# Side-chain swaps in a nanobody against a bacterial DUF952 protein

A surface that mixes acidic, basic and nonpolar groups poses an awkward chemical problem. A binder must cover the nonpolar parts while leaving charges and backbone groups either a partner or access to water. The target here, a bacterial DUF952 domain-containing protein, presents such a surface, built from loops, strands and a short helical stretch. All structures are computed, and the effect of each swap on binding is likewise judged by a model, without measurement.

Target sequence: MILHITTHKEWEKAQAEGAYMAPSLKKEGFIHCSTSEQAIDTANHIFKGQHGLAILCIDETRLTSKLIYEKPISVGQHKPSNDKLFPHIYGAINLAAVIKVVDFPANEEGFFVLPQEIIL

Starting nanobody: QVQLQESGGGLVQAGGSLRLSCKASGITGPLNVMTWYRQAPGKERELVALINIKGYTHTVDSVKGRFTISRDNVQNTVYLEMNNLKPEDTAVYYCNALSAEELKYYWGQGTQVTVSS

Computed backbone of the complex, before any changes:
């Protein structure tokens, strides 16, 4: 199972359109995802201060688009080579692959922690 | 409406090279991911290589180091350079493109690649 952080508004749009598309699909040609161990670091660095967030829990075996675990593609300085691979989806996410949608508010201190619904 | 046309297939001896081309026409928006698939007789279609709109590429392990995907955004063409061809590379090769704005995948008709021993 892999995770994608988005907004409830984007998820509602995806249900109306019949598939989920992140803005990164248009800009970068893939959708950024995380393992459960990676998601919290991503949330606290990228989504800090944002409201209305949700986590899409994705069953990799139900995806119709290609999923590739790979190093961050960003600036492309392959310097780190510390074996951390991130899941990237090269296409839209079909709705059947989203097995759970979990509300993702910040805690009382303004930080994100992994919701109990995802831990087990 | 987007149409994809593959070319460059044919018969080649093992160890030889081919360059496949896939030209897109009728484009109304960007093609965010372009992919080469192949299908051998009696087998399921499989991904060979993909390239995204930023020029990042992924090539499957079975052809890594032998096949190179590239794209020309001016010509709206994606290429597959195939070197050191093996009989197991024999298949129909299909071009695929994703338009994220249209929520649509486009397919070419395919081009036959036959590698003789």

Residues are numbered sequentially along each chain, not by an antibody scheme. In the starting model, the nanobody's CDR1 meets target K26 and G29, while CDR2 stretches from target E28 across Y90 to K66, I68 and E70. CDR3 touches target M21, L25, K26, S65 and G91. Each step modifies the reference, meaning the best design so far, and is compared with it.

## N52F

With N52F in CDR2, computed binding goes down. The asparagine hydrogen-bonds to the backbone of target E28 and rests against G29. Phenylalanine cannot form that side-chain bond and needs more room. The variant has no reliable pose, so these explanations are inferences, and the starting design remains the reference.

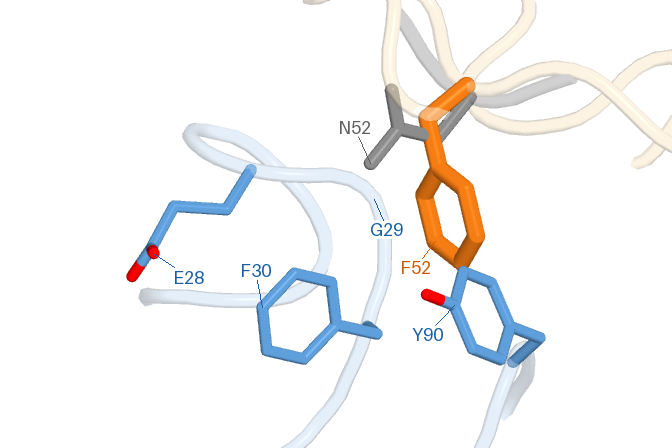
N52F laid onto the reference pose near target E28, G29 and Y90, with the old side chain gray, the new one orange and target residues blue. Here and below, any dashes link polar atoms that lie close in one sampled model; the description keeps to bonds found in a majority of the models.

## L98F/L103F

The CDR3 pair L98F/L103F scores below the reference. Binder L98 lies against target L25 and G91, and binder L103 against target M21. The rings may be too bulky for these nonpolar contacts, but the model cannot place the variant with confidence, and this step does not separate the two swaps. Both leucines stay.

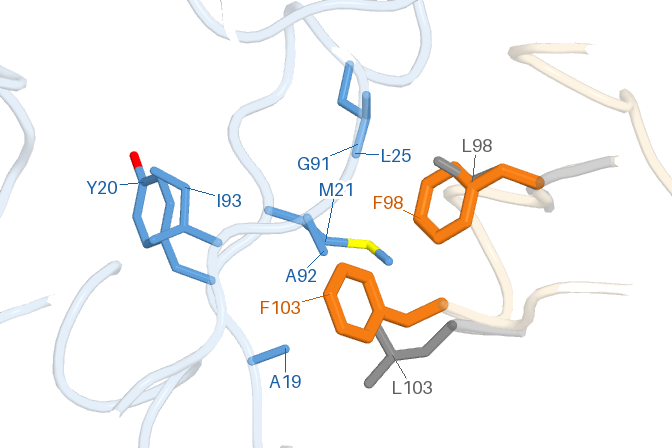
L98F/L103F overlaid on the reference pose, with target M21, L25 and G91.

## K54R/Y56R

K54R/Y56R, in CDR2, outperforms the reference by a wide margin in silico. Binder Y56 hydrogen-bonded to target E70 and touched I73 and Y90; R56 instead forms a salt bridge with E70 and contacts F30. Binder R54 keeps the lysine's contact with target E28 and adds a hydrogen bond to the K27 backbone. Nearby, binder N52 gains contact with target Y90, and binder H58 with target K66.

Arginine's positive charge and multiple hydrogen-bond donors plausibly suit this acidic part of the site, although the step cannot apportion the gain. The double variant becomes the reference.

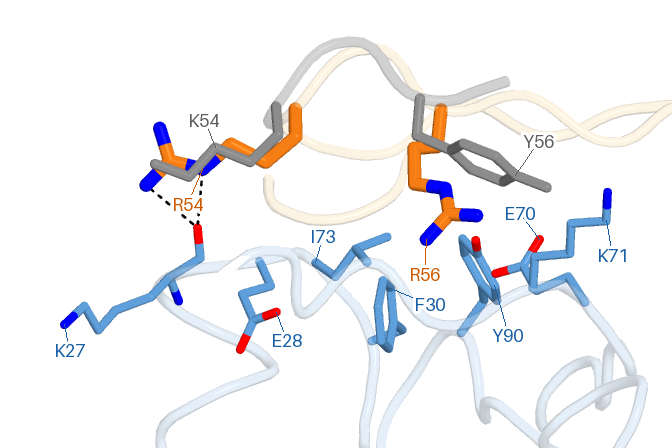
K54R/Y56R with target K27, E28, F30 and E70.

## L50D/Y105F

The predicted effect of L50D/Y105F is strongly negative. In the reference, L50 of CDR2 sits against target K66 and Y90, while Y105 of CDR3 hydrogen-bonds to target S65 and the A92 backbone. One swap puts a charge into a packing contact and the other removes a hydroxyl. Either could be responsible, and no dependable pose emerges to tell them apart. Neither is kept.

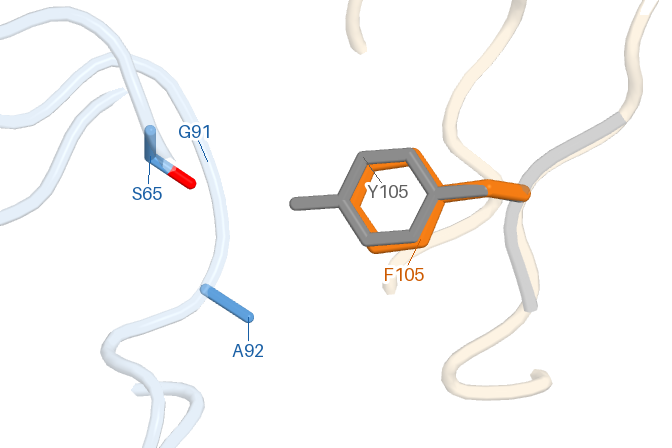
Y105F from the double variant, superimposed on the reference pose beside target S65 and A92.

## I53Y

I53Y in CDR2 ranks much lower. The isoleucine touches target E28, whereas the tyrosine contacts target K26 and K27 and hydrogen-bonds to both backbones. Meanwhile, binder N32 loses a bond to the target L25 backbone, and binder N52 and H58 lose their contacts with target Y90 and K66, respectively. The new bonds seem to come at the expense of the wider fit, and I53 stays.

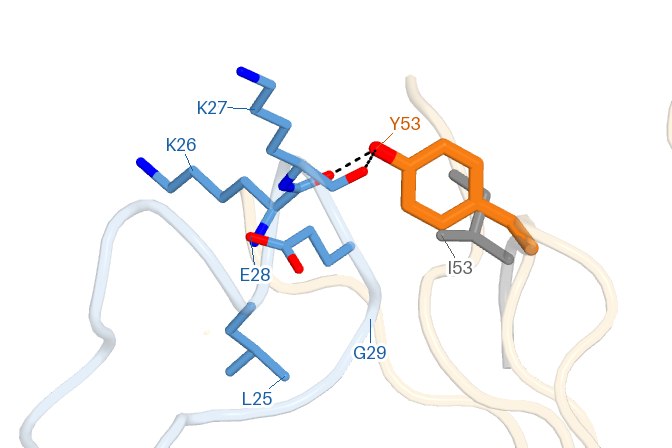
I53Y beside target K26, K27 and E28.

## Y105M

Computed binding falls sharply with Y105M. The tyrosine's hydrogen bonds to target S65 and the A92 backbone disappear, and methionine finds no lasting contact in their place. Binder N32 also loses its bond to the target L25 backbone. A flexible, nonpolar chain appears a poor substitute for a ring that holds a hydroxyl in position, so Y105 is retained.

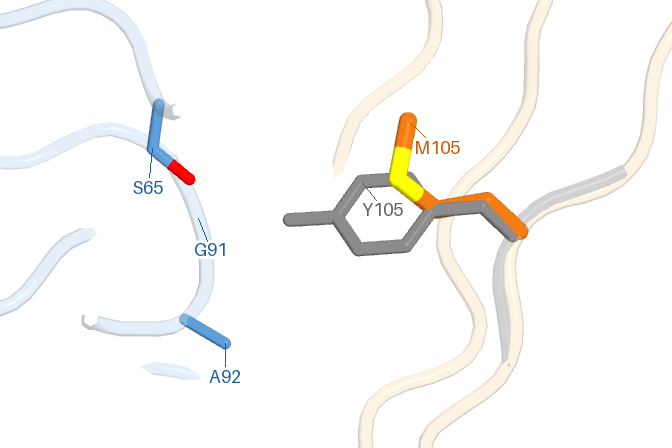
Y105M near target S65, G91 and A92.

## N52W

N52W scores far below the reference and is dropped. The asparagine fits against target G29 and Y90 while bonding to the E28 backbone. Tryptophan has a hydrogen-bond donor, but on a large, rigid ring system that probably cannot occupy the same space. The variant's binding geometry is left unresolved.

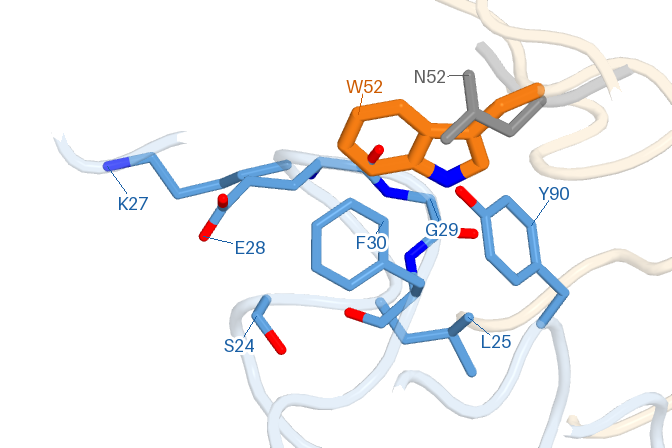
N52W placed on the reference pose among target E28, G29 and Y90.

## N52F/R54Q

N52F/R54Q underperforms heavily in silico. The swaps put two hydrogen bonds to the target backbone at risk, from binder N52 to E28 and from binder R54 to K27, and remove a positive charge beside target E28. No trustworthy pose results. N52F was already unfavorable alone in the starting design, so the glutamine's share is unknown. The reference is unchanged.

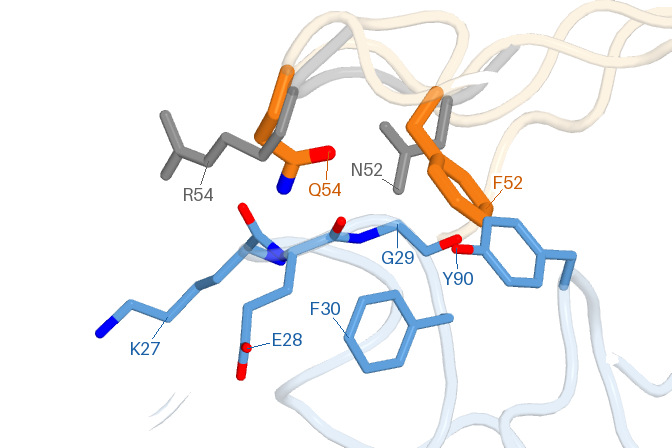
N52F/R54Q mapped onto the reference pose, with target K27, E28, G29 and Y90.

## L50E

For L50E, the predicted effect is large and negative. Glutamate might seem a natural partner for target K66, but the leucine it replaces also touches target Y90, and a lysine offers a hydrocarbon stem as well as a charge. Shielding a carboxylate from water here may cost more than ion pairing returns, though the model gives no firm pose to check this. L50 remains.

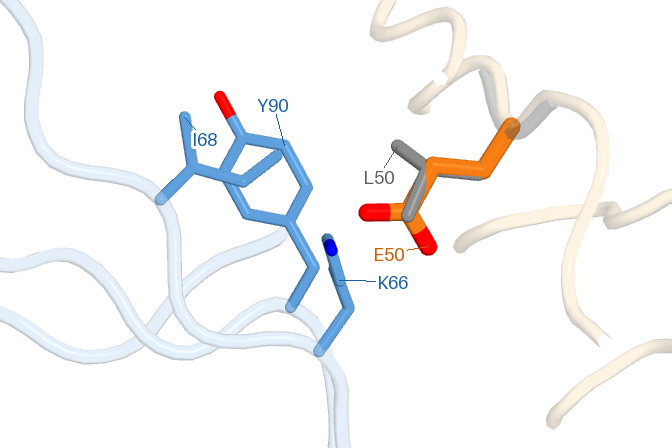
L50E set onto the reference pose next to target K66, I68 and Y90.

## L98F

On its own, L98F ranks far lower than the reference. The ring keeps the leucine's contacts with target L25 and G91 and adds A92. However, binder N32 loses its bond to the target L25 backbone, and binder H58 parts from target K66. The extra bulk may shift the nanobody enough to disturb its other loops. The swap is not carried forward.

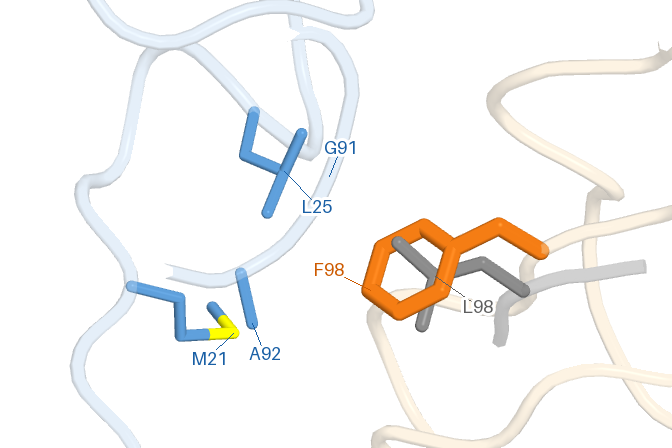
L98F against target L25, G91 and A92.

## L103I

L103I leaves computed binding essentially level. Both isomers touch target E17 and M21, suggesting that this CDR3 position is indifferent to where the side chain branches. The reference keeps leucine.

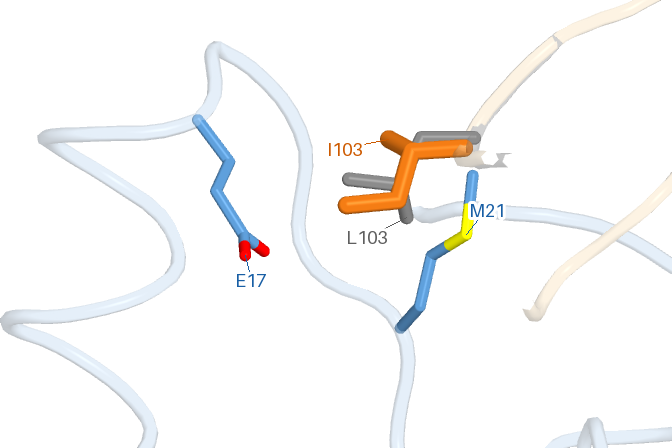
L103I alongside target E17 and M21.

## N52Q/H58F

The CDR2 pair N52Q/H58F scores well below the reference, a large drop. Glutamine preserves the amide but adds a methylene, which could misalign the bond to the target E28 backbone. Phenylalanine removes the polar nitrogens of a histidine that lies against target K66 and I68. The pose is uncertain and neither swap is isolated, so the cause stays open. Both are discarded.

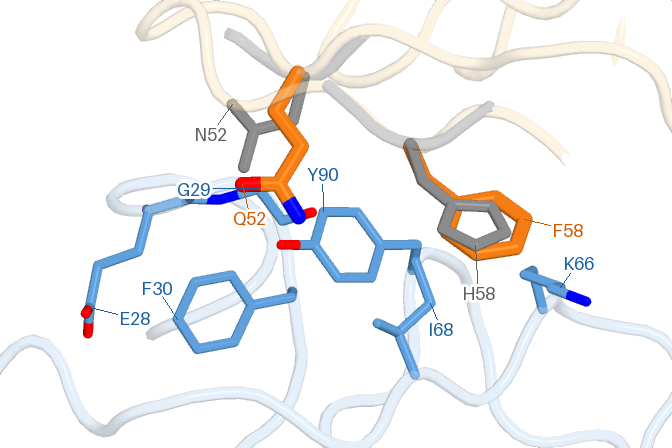
N52Q/H58F overlaid on the reference pose near target E28, G29, K66 and I68.

## I53K

With I53K, computed binding goes down steeply. The lysine does not pair with target E28, which the isoleucine touched, but contacts target K26 and bonds to its backbone. Binder N32 loses its own bond to that backbone while gaining contact with target L25, and binder A100 loses touch with L25. Like tyrosine, this longer side chain seems to disturb its neighbors by reaching toward target K26. Isoleucine stays.

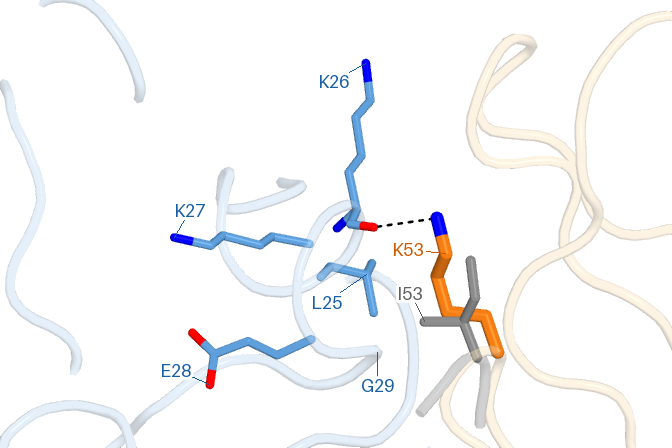
I53K with target L25, K26 and E28.

## L50F

L50F ranks much lower. Phenylalanine retains the contacts with target K66 and Y90 and adds I68, and binder T35 gains a hydrogen bond to target K66. In exchange, binder H58 loses K66, and binder Y105 loses its bond to the target A92 backbone. Together with the acidic swaps, this suggests that the position needs both leucine's nonpolar character and its size. The reference stands.

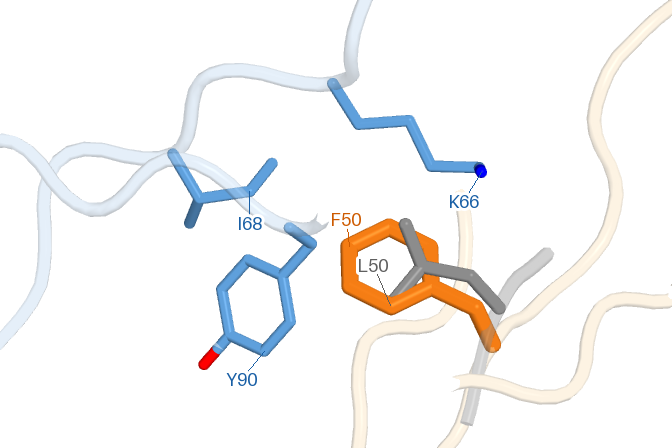
L50F among target K66, I68 and Y90.

## V33I

V33I in CDR1 scores above the reference. Valine touches only target G29; isoleucine keeps that contact and also reaches target Y90. One added carbon probably fills a small gap while preserving the branched shape near the backbone. This variant becomes the reference.

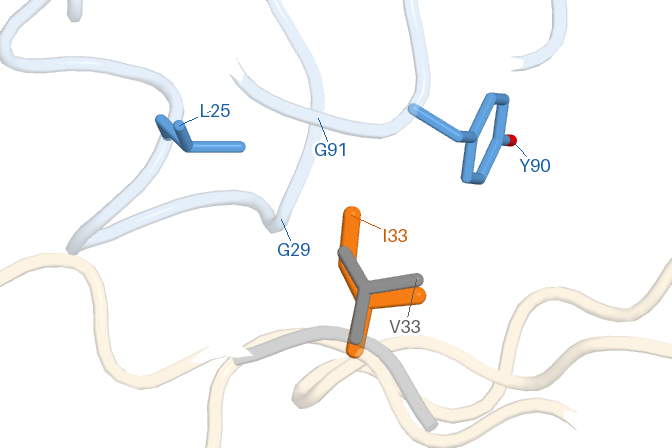
V33I near target G29 and Y90.

## L98G

L98G underperforms by a large margin in silico and is set aside. Glycine removes the side chain that meets target L25 and G91 and may make CDR3 more flexible. The model no longer settles on a pose. Since phenylalanine is also unfavorable, an intermediate volume appears to suit this position.

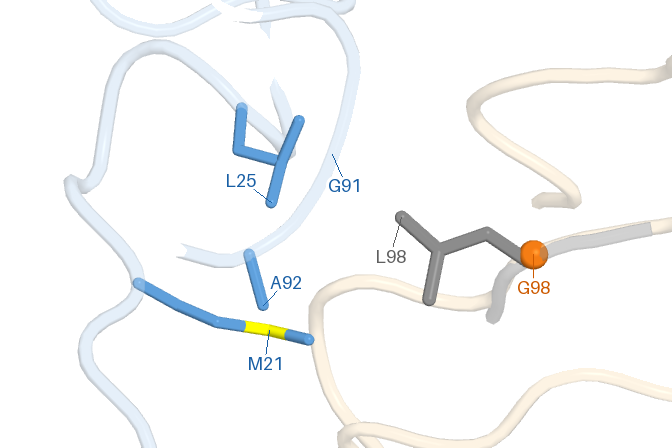
L98G laid onto the reference pose beside target L25 and G91.

## R54K

The predicted effect of R54K is about neutral. Lysine keeps the contact with target E28 but lacks arginine's bond to the K27 backbone, so that bond seems to matter little. This points to Y56R as the main source of the earlier K54R/Y56R gain, although the comparison is made with I33 present. The reference keeps R54.

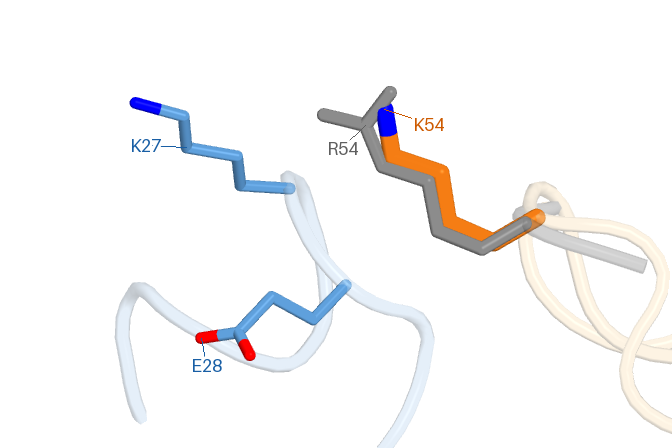
R54K next to target K27 and E28.

## N32S

Computed binding goes up with N32S in CDR1. In the current reference, the asparagine hydrogen-bonds to the target K26 backbone; serine bonds to the L25 backbone instead. Binder I53 gains contact with target E28, while binder L98 loses target G91 and binder L103 loses target E17. The shorter side chain may let CDR1 sit more comfortably, but these mixed changes do not clearly explain the gain. The swap is kept.

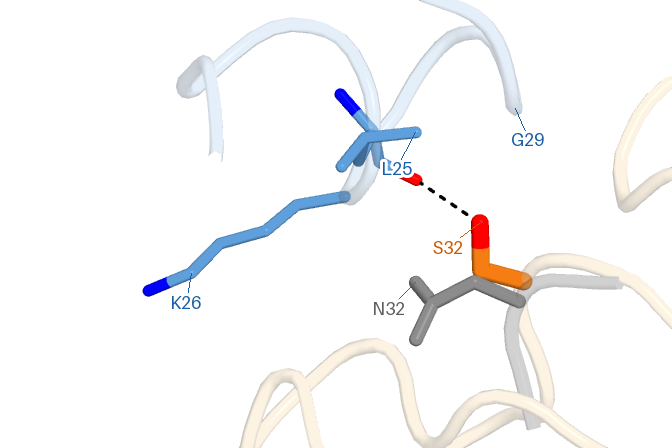
N32S beside target L25, K26 and G29.

## The resulting design

The best design carries N32S/V33I/K54R/Y56R. It ranks far above the starting nanobody in predicted binding, and its interface is modelled with confidence.

Final sequence: QVQLQESGGGLVQAGGSLRLSCKASGITGPLSIMTWYRQAPGKERELVALINIRGRTHTVDSVKGRFTISRDNVQNTVYLEMNNLKPEDTAVYYCNALSAEELKYYWGQGTQVTVSS

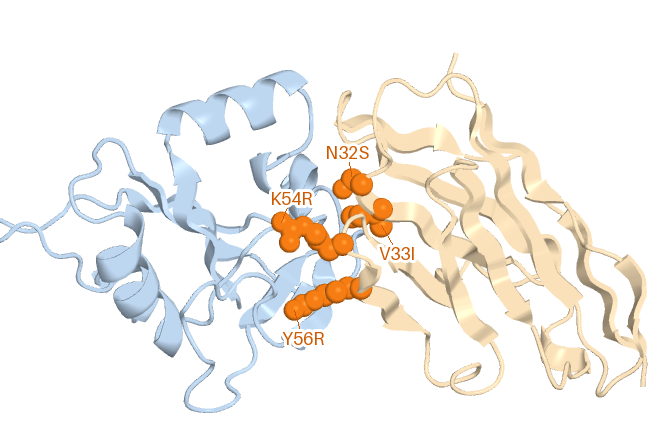
The whole final complex, with the target pale blue, the nanobody pale orange and the side chains that differ from the start shown as orange spheres.

## What the target wants from a binder

The predictions favor positive charge toward the target's acidic residues. Binder R56, which forms a salt bridge with target E70, is the likeliest source of the large gain, while arginine and lysine serve about equally at binder position 54, beside target E28.

The target's exposed backbone favors precisely placed polar groups: binder S32 at L25, N52 at E28 and the Y105 hydroxyl at A92. Every variant that replaces N52 or Y105 ranks lower, although some carry a second swap.

For packing, the predictions favor medium-sized aliphatic side chains: binder I33 against target G29 and Y90, L50 against K66 and Y90, I53 against E28, and L98 against L25. Binder position 103, by target M21, accepts leucine or isoleucine. Binder L47 and H58 cover target K66, and A100 touches target K26, but none is tested alone.

The swaps to avoid are aromatic rings at binder positions 50, 52, 53 and 98, an acid at 50, lysine at 53, glycine at 98 and methionine at 105. Several of these add local contacts while disrupting others, so the predictions favor a new contact chiefly when it leaves the surrounding fit intact.